Designing an antibody Fv against a Planomonospora methyltransferase

The starting design is an antibody Fv whose heavy chain (HC) and light chain (LC) sit along an arginine-rich helix of a Planomonospora methyltransferase, with HC CDR-H2 reaching onto the neighbouring strands. The target sequence may be just one domain of the protein. Every structure and outcome here is computed, and none comes from a binding experiment.

Target: MTPDPVSAPPLEAELARAWLRRWDARQERYVADREGRFTVIGDVLVHALAGCARPFVLDLGCGPGSLSVRVAGRLPSAQVVGVDSDPLLLALARGACPRAVRFVEADLRLPGWSALLVRGYRRAARMLRRTCVSSPVR

Starting design: VH: EVQLVESGGGLVQPGGSLRLSCSASGFTVSDYIMHWVRQVPGKGLVWISFTLLTDDFTAYADSVRGRFIISRDNAKNTLYLEMNNLRGEDTAVYYCARDRDSIEDWGQGTLVTVSS VL: DIQLTQSPDSLAVSLGERATINCKSSQSLYDEDFNEQELNWYQQRPGQPPRLLIHWGSTRESGVPDRFSGSGFGTDFTLTITSLQAEDVAIYYCQQDLNVPLTFGQGTKLEIK

Numbering is sequential along each chain rather than by an antibody scheme. Binder residues carry HC or LC, and unprefixed residues belong to the target. At the start, HC F50, HC L52 and HC F57 cover a nonpolar stretch of the helix, while acidic residues from both chains pair with R102, R119, R123 and R126. Each variant is compared with the working design, the best one so far.

What does LC F34S, in CDR-L1, do to the starting design?

Prediction: It ranks better and becomes the working design. The phenylalanine lay against R122 and R126, whereas serine makes no lasting contact. Elsewhere, HC L53 reaches V83, LC V100 reaches L128, and HC D56 trades packing at Q79 for F56. Removing the ring may let the Fv settle differently, though the contacts give no firm explanation.

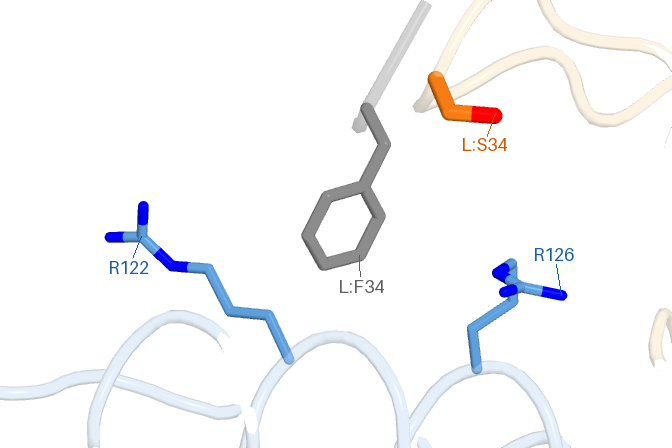
LC F34S near R122 and R126, with the old side chain in gray, the new one in orange and target residues in blue. Dashes in these pictures mark polar contacts in a single prediction; some don't hold up in repeat predictions, and the text doesn't count them.

What happens when HC S30I, HC D31N, HC L52F and LC L98K are made together?

Prediction: The variant is predicted to bind more tightly, and all four substitutions are carried forward. In CDR-H1, HC I30 rests on V104 and A106, where serine made only glancing contact. HC N31 leaves the aspartate's contact with L116, meets L117 and hydrogen-bonds to the D107 backbone. In CDR-H2, HC F52 keeps G120 and Y121 and adds L117 and A124. LC K98 in CDR-L3, like the leucine before it, only grazes R126 and M127. HC D55 also gains a salt bridge to R102. Fuller nonpolar coverage plausibly helps, but no single substitution can take the credit.

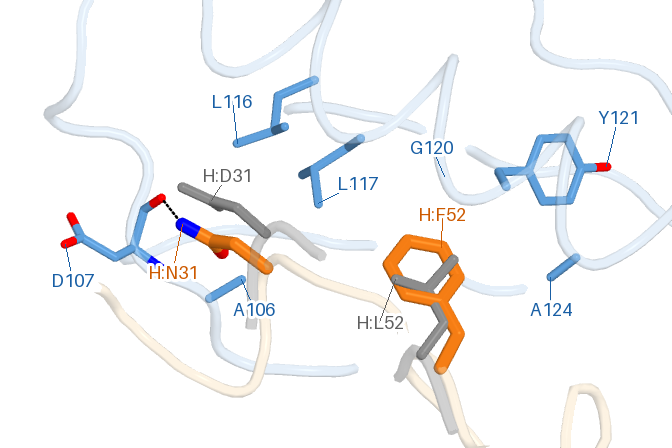
HC L52F and HC D31N with A106, D107, L116, L117, G120, Y121 and A124.

How does HC D99N, in CDR-H3, compare?

Prediction: It brings a large predicted loss, so the aspartate stays. HC D99 lies against R123 and forms a salt bridge with it. Asparagine is nearly the same size but neutral, and it hardly reaches the arginine. LC D97 also loses its packing there. With shape so little changed, the negative charge is probably what matters.

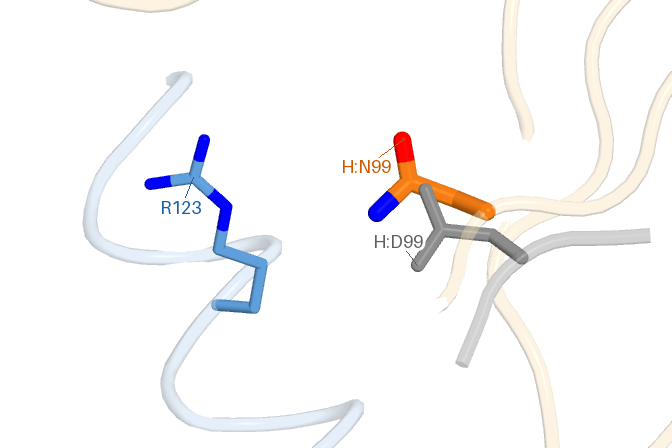
HC D99N beside R123.

What follows from HC N31V, in CDR-H1?

Prediction: This is a poorer predicted binder, and asparagine is retained. Valine touches W113, L116 and L117 but cannot make the side-chain hydrogen bond to the D107 backbone. HC I30 also slips off A106. Beside this target loop, a polar link seems worth more than extra nonpolar contact.

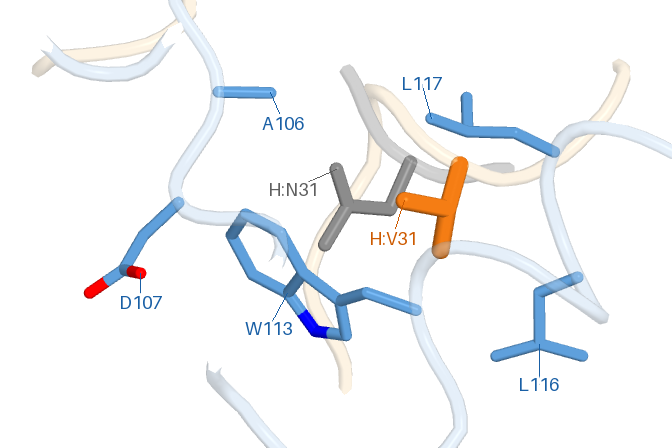
HC N31V with A106, D107, W113, L116 and L117.

How does the design respond to HC I33V, also in CDR-H1?

Prediction: It ranks worse, so isoleucine remains. Both residues contact R123 and A124, but valine, shorter by one carbon, loses G120 and touches M127 instead. Glycine leaves a hollow on a helix surface, and isoleucine probably fills it better.

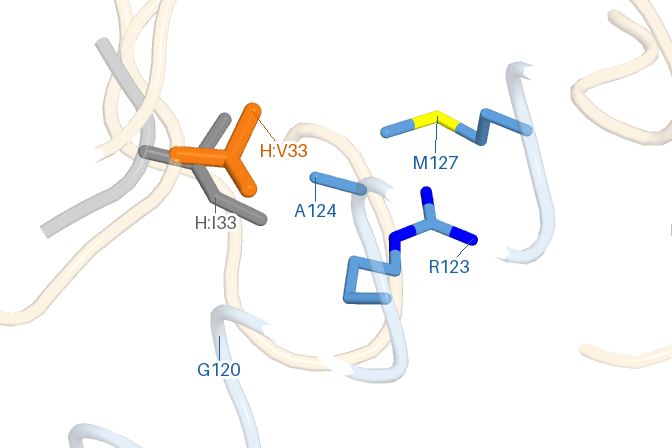
HC I33V with G120, R123, A124 and M127.

What is the effect of HC F57Y, in CDR-H2?

Prediction: The variant is predicted to bind more weakly and is set aside. Phenylalanine sits between strand residue F56 and helix residues Y121, A124, A125 and L128. Tyrosine reaches R130 but loses both alanines, and the salt bridge from HC D55 to R102 disappears. Accommodating the hydroxyl may draw the ring away from the helix.

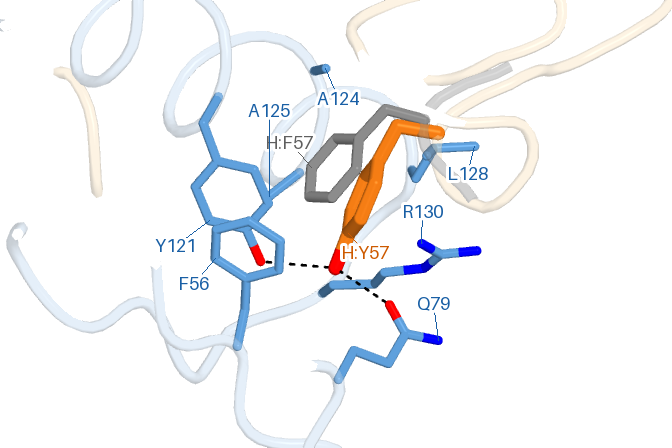
HC F57Y with F56, Q79, Y121, A124, A125, L128 and R130.

Where does LC V100F, in CDR-L3, leave the design?

Prediction: It ranks far worse, and valine is kept. LC V100 contacts M127 and L128, and its backbone hydrogen-bonds to that of M127. Phenylalanine still touches M127 but loses L128 and the hydrogen bond. The bulky ring likely stops the two backbones from meeting at the end of the helix.

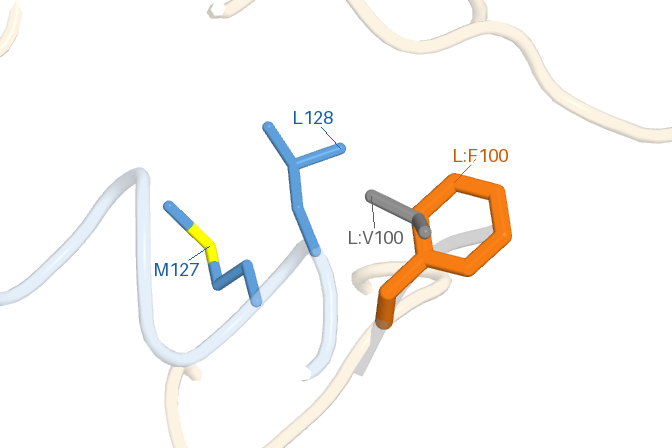
LC V100F with M127 and L128.

What comes of HC F52W, in CDR-H2?

Prediction: The result is a predicted loss, leaving the working design unchanged. Tryptophan retains L117, G120, Y121 and A124 and adds F56. Its neighbours give up contacts, however: HC I30 loses A106, HC I33 loses G120 and HC F57 loses A125. The larger ring appears to gain its reach by disturbing the surrounding fit.

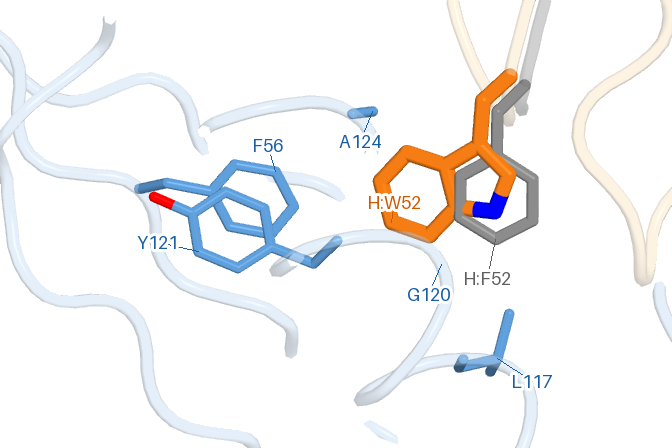
HC F52W with F56, L117, G120, Y121 and A124.

How does HC F52Y fare at the same position?

Prediction: It is a poorer predicted binder, so phenylalanine stays. Tyrosine hydrogen-bonds to the backbone at L117 and Y121 but no longer packs against L117. HC I33 loses G120, and HC D55 loses its salt bridge to R102. Helix backbone groups already have hydrogen-bond partners, so the new bonds may be worth little. Both rings larger than phenylalanine cost HC I33 its G120 contact, which suggests limited room.

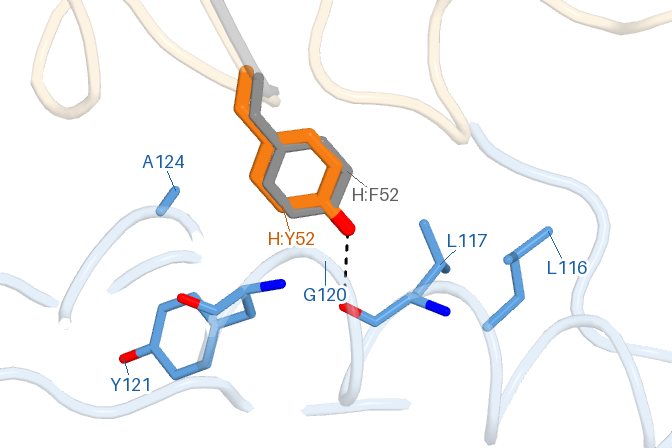
HC F52Y with L116, L117, G120, Y121 and A124.

What about the adjacent substitution HC L53F?

Prediction: This variant ranks worse and is dropped. Leucine only brushes L58, V104 and L117, while phenylalanine presses against V81, V83, V104 and L117. Meanwhile HC I30 loses V104 and A106, and LC E38 loses its salt bridge to R126. The ring may compete with HC I30 for the same surface, so better contact at one position need not improve the whole interface.

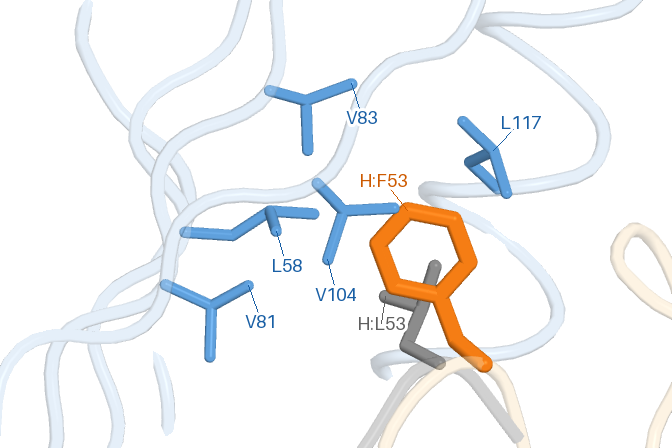
HC L53F with L58, V81, V83, V104 and L117.

What does HC F57W, in CDR-H2, do?

Prediction: It gives a predicted gain and enters the working design. Tryptophan keeps F56, Y121, A124, A125 and L128 and extends to R130. HC L53 gains Y121 and LC N99 gains a hydrogen bond to the R126 backbone, although HC F52 loses A124. Tyrosine also reached R130, so that contact alone is unlikely to explain the gain. The advantage may lie in reaching it while still covering the alanines.

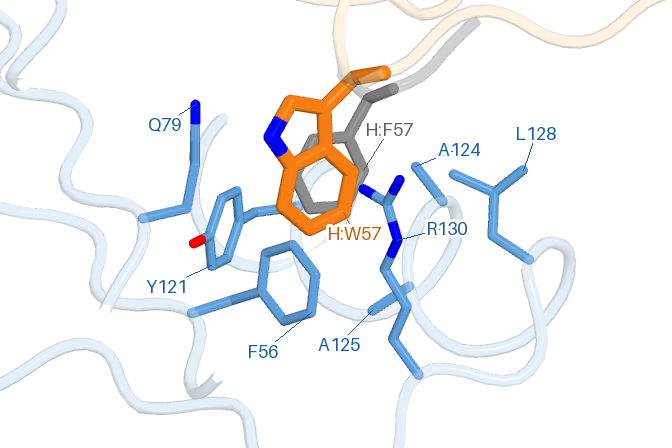
HC F57W with F56, Q79, Y121, A124, A125, L128 and R130.

What is the outcome of LC N99Q, in CDR-L3?

Prediction: It ranks about the same, and asparagine is retained. LC N99 lies against R129 and hydrogen-bonds to both R129 and the R126 backbone. The longer glutamine keeps the packing but neither bond. These bonds may contribute little, perhaps because water can replace them.

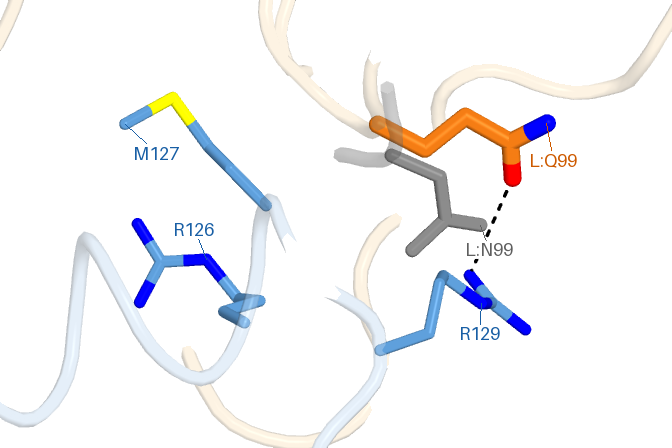
LC N99Q with R126, M127 and R129.

How does LC K98R, in the same loop, compare?

Prediction: Predicted binding is essentially unchanged, so lysine stays. Lysine only skims R126 and M127, while arginine brings its positive charge near R129. The salt bridge from LC E38 to R123 and the hydrogen bond from LC N99 to R126 are lost. These changes look unfavourable, and the contacts do not explain why the ranking holds.

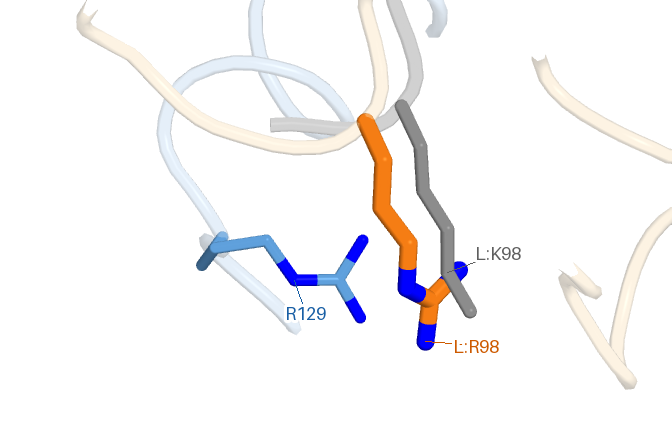
LC K98R near R129.

What results from HC D101W, in CDR-H3?

Prediction: The variant is predicted to bind far more weakly, and aspartate remains. The backbone hydrogen bond to R123 survives, but the salt bridge to R119 gives way to simple packing. LC N99 also loses its bond to the R126 backbone. An aromatic ring seems a poor replacement for a charge partner, though its bulk may contribute too.

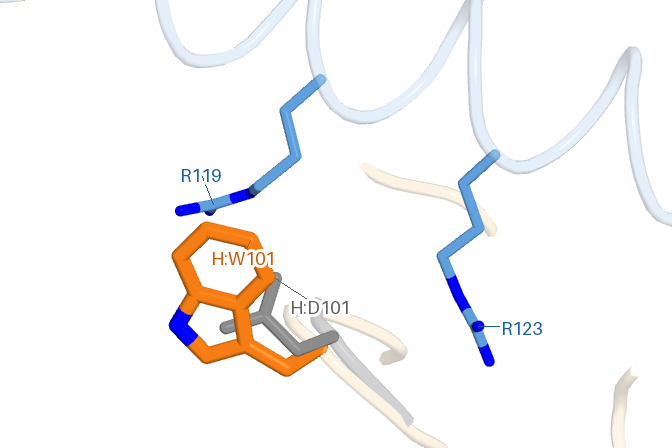
HC D101W with R119 and R123.

The best design overall carries HC S30I, HC D31N, HC L52F, HC F57W, LC F34S and LC L98K. It ranks far better than the start, and its interface is predicted with confidence.

Final design: VH: EVQLVESGGGLVQPGGSLRLSCSASGFTVINYIMHWVRQVPGKGLVWISFTFLTDDWTAYADSVRGRFIISRDNAKNTLYLEMNNLRGEDTAVYYCARDRDSIEDWGQGTLVTVSS VL: DIQLTQSPDSLAVSLGERATINCKSSQSLYDEDSNEQELNWYQQRPGQPPRLLIHWGSTRESGVPDRFSGSGFGTDFTLTITSLQAEDVAIYYCQQDKNVPLTFGQGTKLEIK

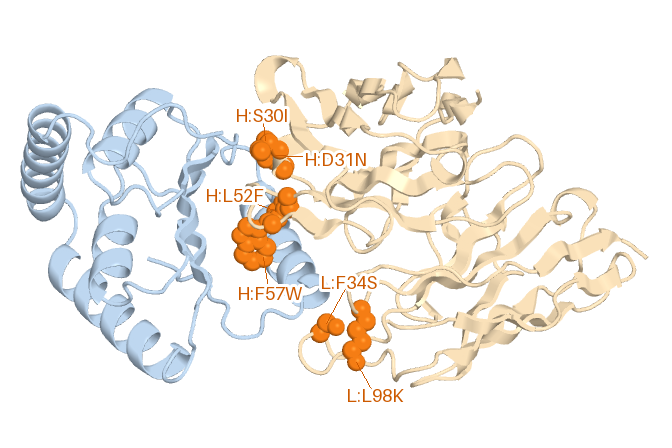
The final complex, with the target in pale blue, the binder in pale orange and side chains that differ from the start as orange spheres.

The predictions favor a binder that meets the target's arginines with acidic side chains, above all HC D99 at R123 and HC D101 at R119. HC D55, HC D56, LC D31, LC E38 and LC D97 extend that pattern in the model but were not varied.

On the nonpolar face, they favor closely fitted side chains: HC I33 and HC F52 around G120, a broad HC W57 between F56 and the helix, and leucine at HC 53 beside HC I30 near V104. The compact LC V100 preserves the backbone link to M127. Asparagine is preferred to valine at HC 31, although its D107 bond is not evident in the final model, and serine is preferred to phenylalanine at LC 34. LC 98 and LC 99 tolerate the conservative substitutions tried.

The predictions argue against removing either of those CDR-H3 charges, shortening HC I33, placing tyrosine at HC 52 or HC 57, and adding bulk to HC F52, HC L53 or LC V100.